Substitutions in a nanobody against YtxJ, and what each one does at the interface

The target is YtxJ, a bacillithiol system redox-active protein from the unclassified Parcubacteria group, and the binder is a nanobody.

Target sequence: MKSLHKPEVWQKVLDESQEKPVILLKHSNSCPVSSDAHDKVKKLERQGAIKESMYILIVQNAREISDLVEDDLGVTHETPQVLVIRDGEAIYHKSHDDIDADELADEVIAAR
Starting nanobody: EVQLVESGGGLVQAGGSLRLSCVASGITIETDDMAWYRQPPGNERDWVATIKGGRPVYADSVKGRFTVSRDNAKNTLYLQMNSLEPEDTATYYCWDRTNKIWGQGTLVTVSS

Structure prediction before any mutation:
């Protein structure tokens, strides 16, 4: 996964989302549930089920960027939270224990 | 015909100021995700600033020196550039991310 830690990277995500869906994981280093969500998304990437870009935002290191993402997408910030971004909008999001890797993959494929 | 037309570029000495304008016709940009990009000679196009709703965001290299704004009555996006440096020399482009439209660009040359 690529790191989303600068406003420049967020602009690349938004621009890329104009052509194909982009996956964003909001992660907290201090939360076991967030580590489980991270593992689910990473497994999905390794299995080759989806080839779209995947970004991770580590909230402890990038609070300003987390606020920008929340404002731009209109999706309340949570950790862990997974989002699928298409045409600059969050077309899917799930948080905490609701994060499901198969559902995420299906939503990415549908957004193509 | 839908187009974005930039103006206000030119030659300026280091430390000087310029205001760029991007006038939209054939569309209304009031609610659009609008950005300024620049392409230095011999380099790729780099993000400068974005405005979506009322919230501007800036690249680190221009923060504190540049201000993006829009005048909805004139359907115009602005970039106020202060404390210009030779490294700011580039062709500046207006980008409507919402409608996927680029302007033609306006050249800014900053001499030492």
């Amino acid at each position: 996964m690529k790191s989303l830690h600068k406003p420049e990277v967020w602009q690349k995500v938004l621009d890329e989302s104009q052509e194909k869906p982009v996956i964003l994981l909001k992660h907290s280093n201090s939360c076991p549930v967030s580590s489980d969500a991270h593992d689910k998304v990473k497994k999905l990437e390794r299995q080759g089920a989806i080839k779209e870009s995947m970004y991770i935002l580590i909230v402890q290191n990038a609070r300003e960027i987390s606020d920008l993402v929340e404002d731009d997408l209109g999706v309340t910030h949570e950790t862990p939270q997974v989002l699928v971004i298409r045409d600059g909008e969050a077309i899917y999001h799930k948080s905490h224990d609701d994060i499901d890797a198969d559902e995420l993959a299906d939503e990415v494929i549908a957004a193509r | 015909e839908v187009q974005l037309v930039e103006s206000g570029g030119g030659l300026v000495q280091a430390g000087g100021s310029l205001r760029l304008s991007c006038v939209a016709s054939g569309i209304t940009i009031e609610t659009d995700d609008m950005a300024w990009y620049r392409q230095p000679p011999g380099n790729e196009r780099d993000w400068v600033a974005t405005i979506k709703g009322g919230r501007p965001v800036y690249a680190d290299s221009v923060k504190g020196r540049f201000t993006v704004s829009r005048d909805n009555a004139k359907n115009t996006l602005y970039l106020q550039m202060n404390s210009l440096e030779p490294e700011d020399t580039a062709t500046y482009y207006c980008w409507d991310r919402t409608n996927k439209i680029w302007g033609q660009g306006t050249l800014v040359t900053v001499s030492s």

All structures and outcomes here are predictions computed from modelled complexes of the two proteins, not measurements. Residues are numbered sequentially along each chain as shown, not by an antibody scheme.

The first round makes two substitutions in the nanobody's CDR2, T50H and K52E. The pair is predicted to be strongly deleterious, so the starting sequence remains the working design. Before the change, T50 hydrogen-bonds to the target's Q11, and K52 uses its side chain to hydrogen-bond to the backbone of the target's D72. Afterwards the model finds no binding arrangement it can trust. A likely contributor is charge: K52E puts an acid beside the target's acidic D71 and D72, though T50H changes at the same time and may share the blame.

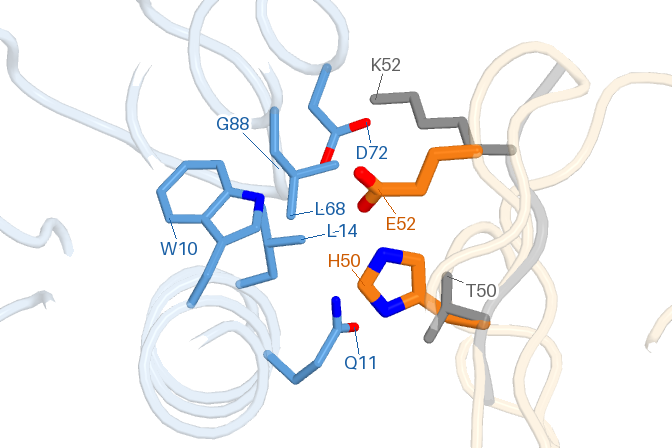
T50H and K52E laid onto the earlier design's pose, with the old side chains in gray, the new ones in orange and target residues including Q11, D72 and G88 in blue. Each close-up shows one of several predicted models, with close polar atoms joined by dashes; a bond that most other predictions lack is treated as absent in the text.

Next come K52Q and Y58W, again both in CDR2. This version scores far below the working design, which stays unchanged. K52 starts with its hydrogen bond to the D72 backbone, while Y58 only grazes the target's P7. With both replaced, the predicted complex is no longer reliable. Glutamine is polar but uncharged, so the loss of positive charge near the target's acids may matter here. The larger tryptophan at 58 can't be ruled out as a cause.

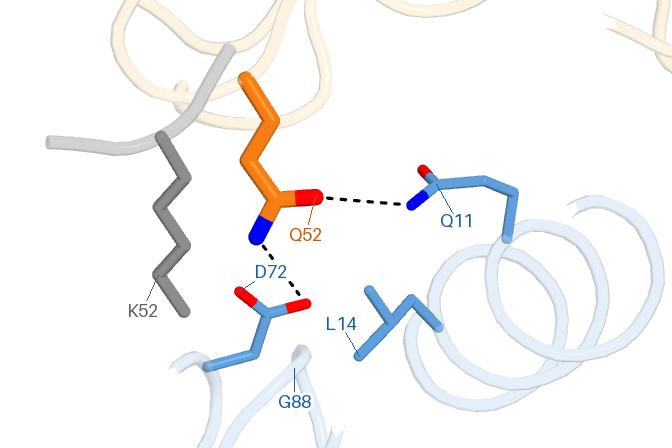
K52Q, shown with the target's Q11, L14, D72 and G88.

Round three moves to CDR3 with R97G and K100H. Binding is predicted to be severely impaired, and the working design holds. R97 is a busy residue: it forms a salt bridge with the target's D15, hydrogen-bonds to Q11 and lies against L14 and Q18. K100 pairs with the target's D87 and also contacts Q18, despite sitting near the like-charged R86. The variant gives no dependable complex. Glycine has no side chain to replace what R97 does, which probably hurts, but the round doesn't separate it from K100H.

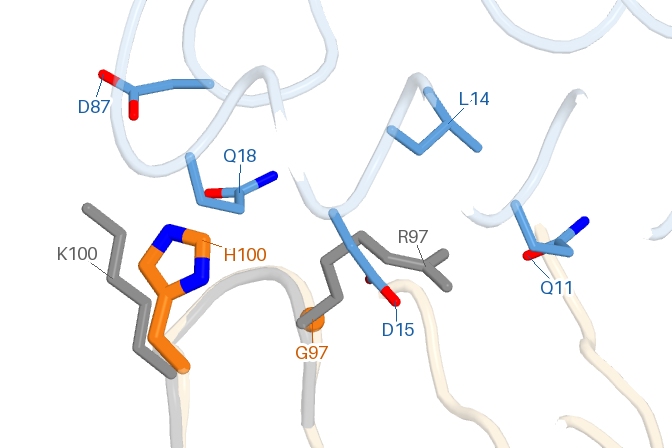
R97G and K100H laid onto the earlier design's pose, with the target's Q11, L14, D15, Q18 and D87.

T50R and A59D, both in CDR2, make up the fourth round. The outcome is predicted to be roughly neutral, and the working design is kept. T50 gives up its hydrogen bond to the target's Q11, and R50 forms a salt bridge with D72 instead. A59 had rested against the target's E8, whereas D59 places a negative charge near that acid. Elsewhere, V57 gains contact with P7, and D60 loses its backbone hydrogen bond to E8. One reading is that the new salt bridge is offset by the losses around E8.

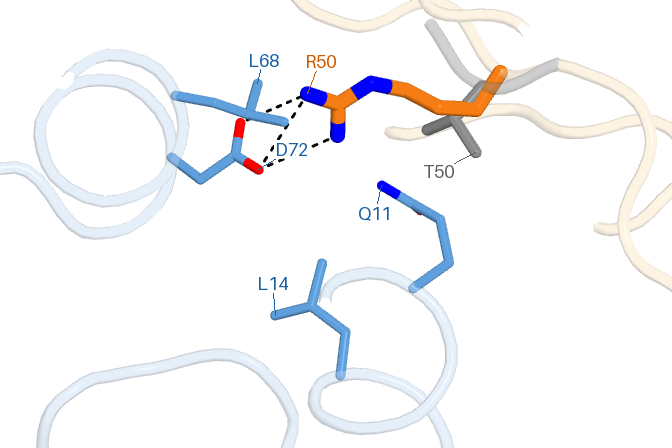
T50R, shown with the target's Q11, L14, L68 and D72.

Round five tries T50N and K52R in CDR2. The pair is predicted to be beneficial, so both substitutions carry forward into a new working design. N50 keeps the hydrogen bond to the target's Q11 that T50 had. R52 does more than K52 did: its side chain hydrogen-bonds to the backbones of D72 and G88, lies against D72 and forms a salt bridge with E89. The extra contacts at 52 are the likelier source of the gain, since position 50 does the same job before and after, but the two weren't tested apart.

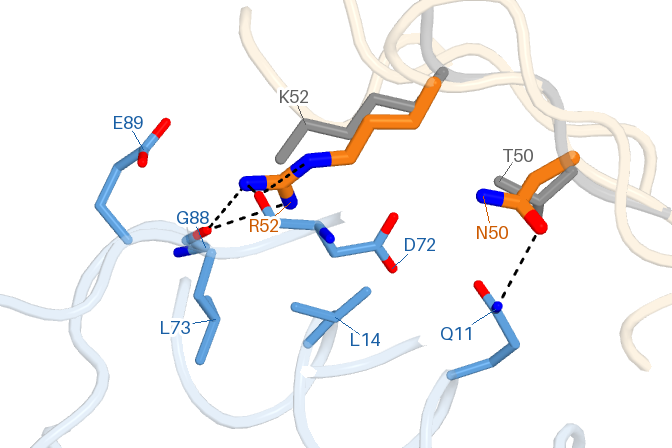
T50N and K52R, shown with target residues including Q11, D72, G88 and E89.

The sixth round substitutes N50T, which restores the original threonine, and G53R, also in CDR2. This version is predicted to bind more tightly, and it becomes the working design. T50 hydrogen-bonds to the target's Q11, just as N50 did. G53 had no lasting contact, while R53 hydrogen-bonds to the D72 backbone and forms a salt bridge with E89. Nearby, R55 switches its salt bridge from D71 to D72 and leaves L68. A second arginine facing this acidic patch plausibly explains the improvement, although N50T came along with it.

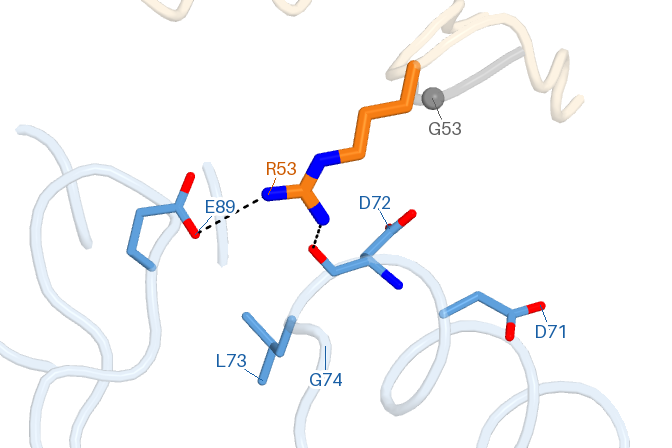
G53R, shown with the target's D71, D72, L73, G74 and E89.

In round seven, R52Y and R55A change two of the CDR2 arginines. The result is predicted to be strongly deleterious, and the working design is retained. R52 holds the D72 and G88 backbones and pairs with E89. R55 forms a salt bridge with D72 and hydrogen-bonds to the D71 backbone. Once both are replaced, the model can't place the nanobody convincingly. Two positive charges disappear from a site lined with acids, which is a reasonable explanation, but the round can't say which arginine matters more.

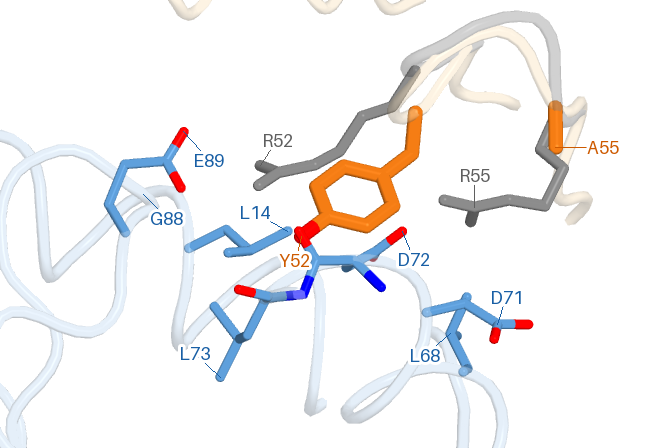
R52Y and R55A laid onto the earlier design's pose, with target residues including D71, D72, G88 and E89.

Round eight pairs D33V in CDR1 with R97K in CDR3. It scores far below the working design, which stays put. D33 makes only marginal contact with the target's L14, while R97 has its salt bridge with D15, its hydrogen bond to Q11 and its contacts with L14 and Q18. The variant yields no credible complex. Lysine keeps the positive charge, so loss of charge at 97 can't be the reason. The contacts don't settle whether the problem lies there or at 33.

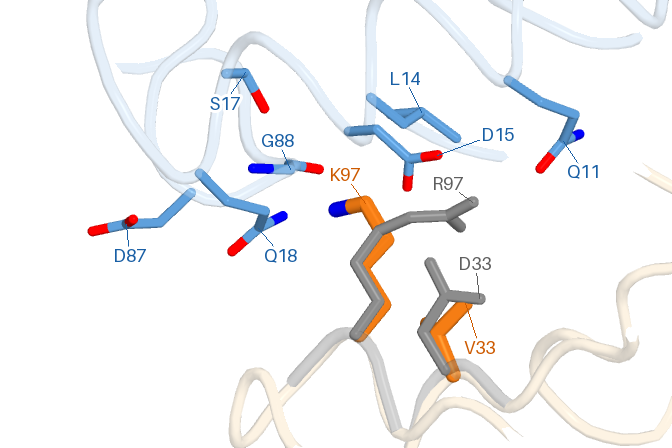
D33V and R97K laid onto the earlier design's pose, with target residues including Q11, L14, D15 and Q18.

R52H and Y58D, both in CDR2, are the next substitutions. Binding is predicted to be far weaker, so neither is kept. H52 hydrogen-bonds to the target's D72 and touches Q11, but the bonds to the D72 and G88 backbones and the salt bridge with E89 are gone. D58 has no stable contact, where Y58 had a slight one with P7. The whole nanobody also shifts: T50 loses Q11, R53 trades E89 for D72, and D60 picks up a salt bridge with the target's K6. Histidine is a weaker positive charge than arginine, which may be part of the story.

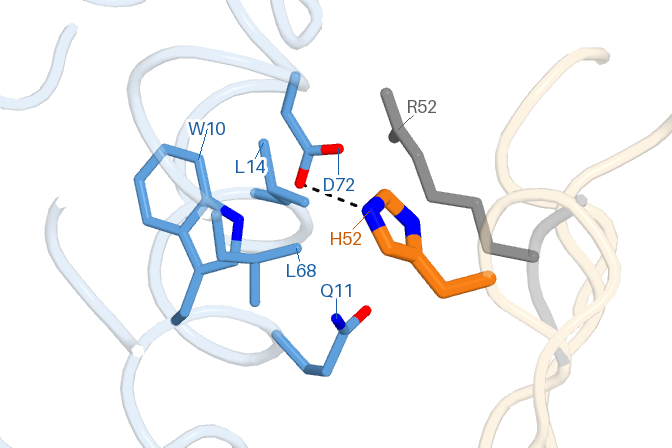
R52H, with the old binder laid onto the new pose, and the target's W10, Q11, L14, L68 and D72.

Round ten combines R52G and A59H in CDR2. It is predicted to impair binding, though less drastically than the round before, and the working design doesn't change. G52 makes no lasting contact, so everything R52 did with D72, G88 and E89 is lost. H59 does gain contact with the target's E8, where A59 had very little. Meanwhile, R55 loses its salt bridge with D72, and D60 loses its backbone hydrogen bond to E8. The added contact at 59 apparently doesn't make up for removing a charged side chain at 52.

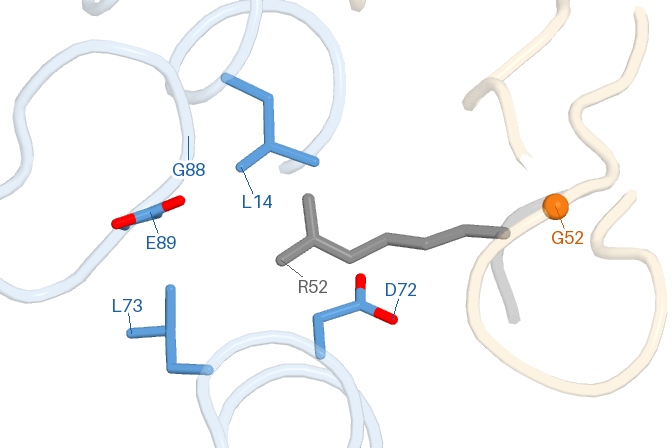
R52G, shown with the target's L14, D72, L73, G88 and E89.

Back in CDR3, round eleven tests R97F and K100Y. The prediction is strongly deleterious, and the working design survives. Until now R97 has paired with the target's D15 and K100 with D87, and both side chains contact Q18. With two aromatic residues in their place, the modelled complex loses its reliability. Phenylalanine and tyrosine are bulky but can't form those salt bridges, which probably counts against them. The two effects can't be told apart.

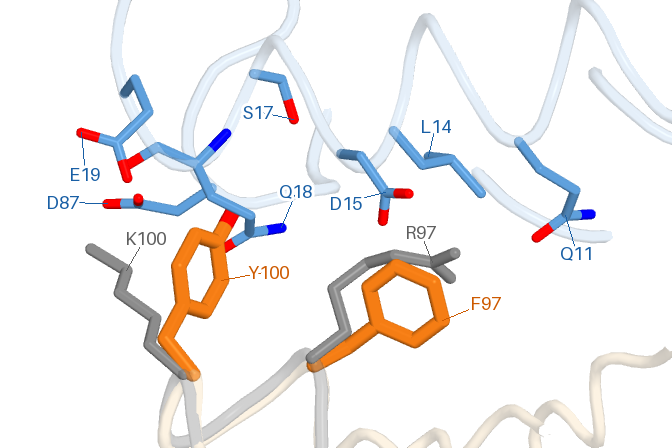
R97F and K100Y laid onto the earlier design's pose, with target residues including D15, Q18 and D87.

Round twelve goes polar at the same two CDR3 positions, with R97N and K100Q. Again the variant scores far below the working design, which is kept. The contacts at stake are the same: R97 with the target's D15, Q11, L14 and Q18, and K100 with D87 and Q18. No trustworthy arrangement comes out of the model. Asparagine and glutamine can hydrogen-bond but carry no charge, so polarity without charge seems not to be enough for this pair of positions.

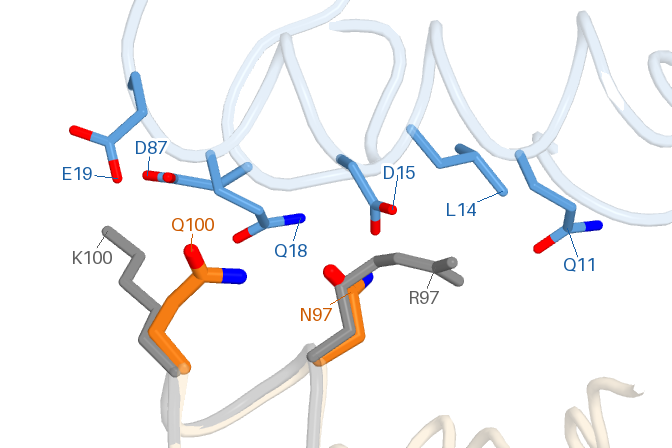
R97N and K100Q laid onto the earlier design's pose, with target residues including D15, Q18 and D87.

D33N in CDR1 and Y58S in CDR2 form the thirteenth round. Together they are predicted to be highly deleterious, and the working design stands. That is surprising from the contacts alone, because D33 hardly meets the target's L14 and Y58 hardly meets P7. Even so, the model no longer produces a believable complex. Nothing in the listed contacts explains so large a drop. These residues may matter to the nanobody's own structure, but that is a guess.

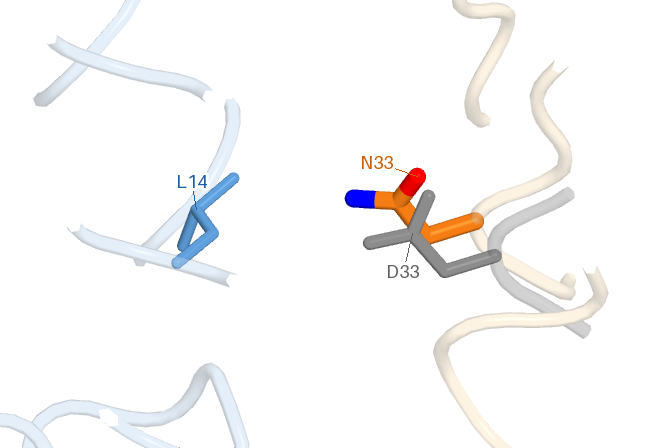
D33N, shown with the target's L14.

Round fourteen keeps D33N and adds W95L in CDR3. Binding is predicted to be much weaker, and the working design is unchanged. W95 hydrogen-bonds to the target's D15, the same acid that R97 pairs with. Leucine's side chain is nonpolar and can't make that bond, a plausible cost. However, D33N also features in the previous failed round, so W95L can't take all the blame, and the model offers no firm pose to inspect.

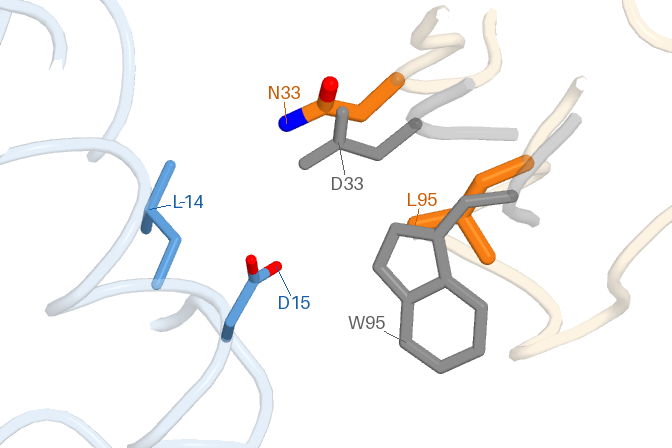
D33N and W95L, shown with the target's L14 and D15.

R52K and R53T, side by side in CDR2, come next. The pair scores far below the working design and is dropped. K52 still hydrogen-bonds to the D72 backbone, but it no longer reaches the G88 backbone or forms the salt bridge with E89. T53 has no steady contact, whereas R53 had bonded to the D72 backbone and paired with E89. Both salt bridges to the target's E89 therefore vanish at once, which fits the size of the predicted loss.

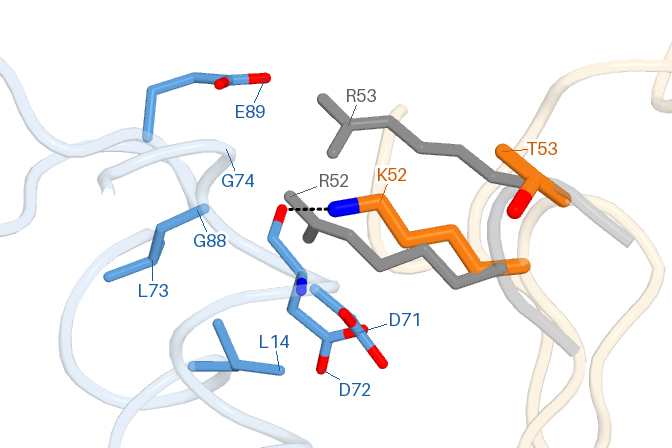
R52K and R53T, shown with target residues including D72, G88 and E89.

Round sixteen substitutes T50S and R55K in CDR2. This too is predicted to be strongly deleterious, leaving the working design as it was. S50 keeps the hydrogen bond to the target's Q11. K55 forms a salt bridge with D71, but R55's contacts with the D71 backbone and its salt bridge with D72 are gone. R52 also turns away from D72, G88 and E89 and toward Q11 and L14. The knock-on loss at R52 may be the larger cost, and lysine's charge alone doesn't stand in for arginine here.

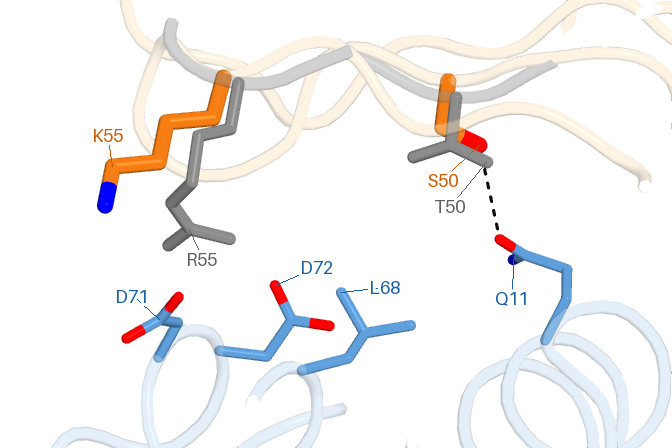
T50S and R55K, shown with the target's Q11, L68, D71 and D72.

The last round joins Y58R in CDR2 to R97K in CDR3. The outcome is again predicted to be far worse, and the working design is left alone. Y58 has only a faint contact with the target's P7, while R97 carries the D15 salt bridge and its neighbouring contacts. The model gives no dependable pose. As in the earlier round with R97K, positive charge is preserved at 97, so charge alone doesn't account for the result.

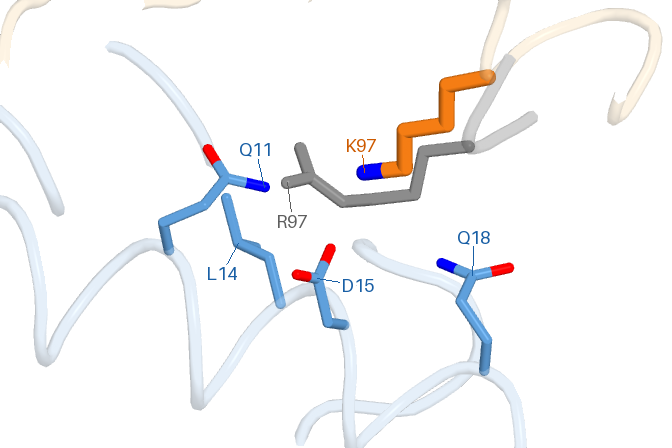
R97K, shown with the target's Q11, L14, D15 and Q18.

The overall best is therefore the design from round six. It differs from the start by K52R and G53R, and it is predicted to bind far more tightly.

Final nanobody: EVQLVESGGGLVQAGGSLRLSCVASGITIETDDMAWYRQPPGNERDWVATIRRGRPVYADSVKGRFTVSRDNAKNTLYLQMNSLEPEDTATYYCWDRTNKIWGQGTLVTVSS

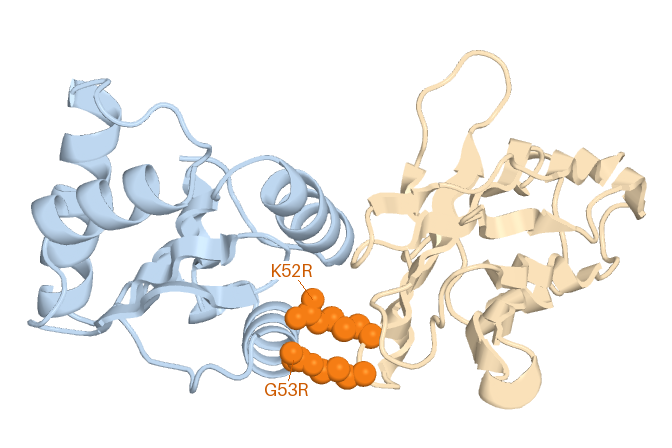
The whole final complex, with the target in pale blue, the binder in pale orange and the side chains that differ from the start as orange spheres.

So what does this target seem to want? The predictions favor positive charge facing its acidic patch at D71, D72 and E89, and specifically arginine in the nanobody's CDR2. At position 52, arginine came in with a gain, while tyrosine, histidine, glycine and lysine all came with losses, each alongside a second substitution. At 53, arginine accompanies an improvement over glycine, and threonine appears in a losing pair. At 55, both alanine and lysine sit in losing pairs, so arginine is the safer choice.

Position 50 suits a small polar side chain that can hydrogen-bond to the target's Q11. Threonine and asparagine both do this in good designs. Serine keeps the bond too, but its round fails alongside R55K. Arginine at 50 is tolerated in a neutral pair, and histidine appears only in a poor one.

In CDR3, the predictions favor leaving R97, K100 and W95 alone. R97 and K100 pair with the target's D15 and D87, and W95 hydrogen-bonds to D15. Every replacement tried at these positions is in a losing round, including lysine at 97 twice, although none was tested by itself.

D33 and Y58 deserve caution as well. They touch the target only lightly, yet every round that changes either one does badly, for reasons the contacts don't show. The things to avoid are acidic side chains facing the target's acids, as with K52E, and trading the arginines for neutral residues. Since every round changes two positions, testing single substitutions would be the natural way to firm up any of these lessons.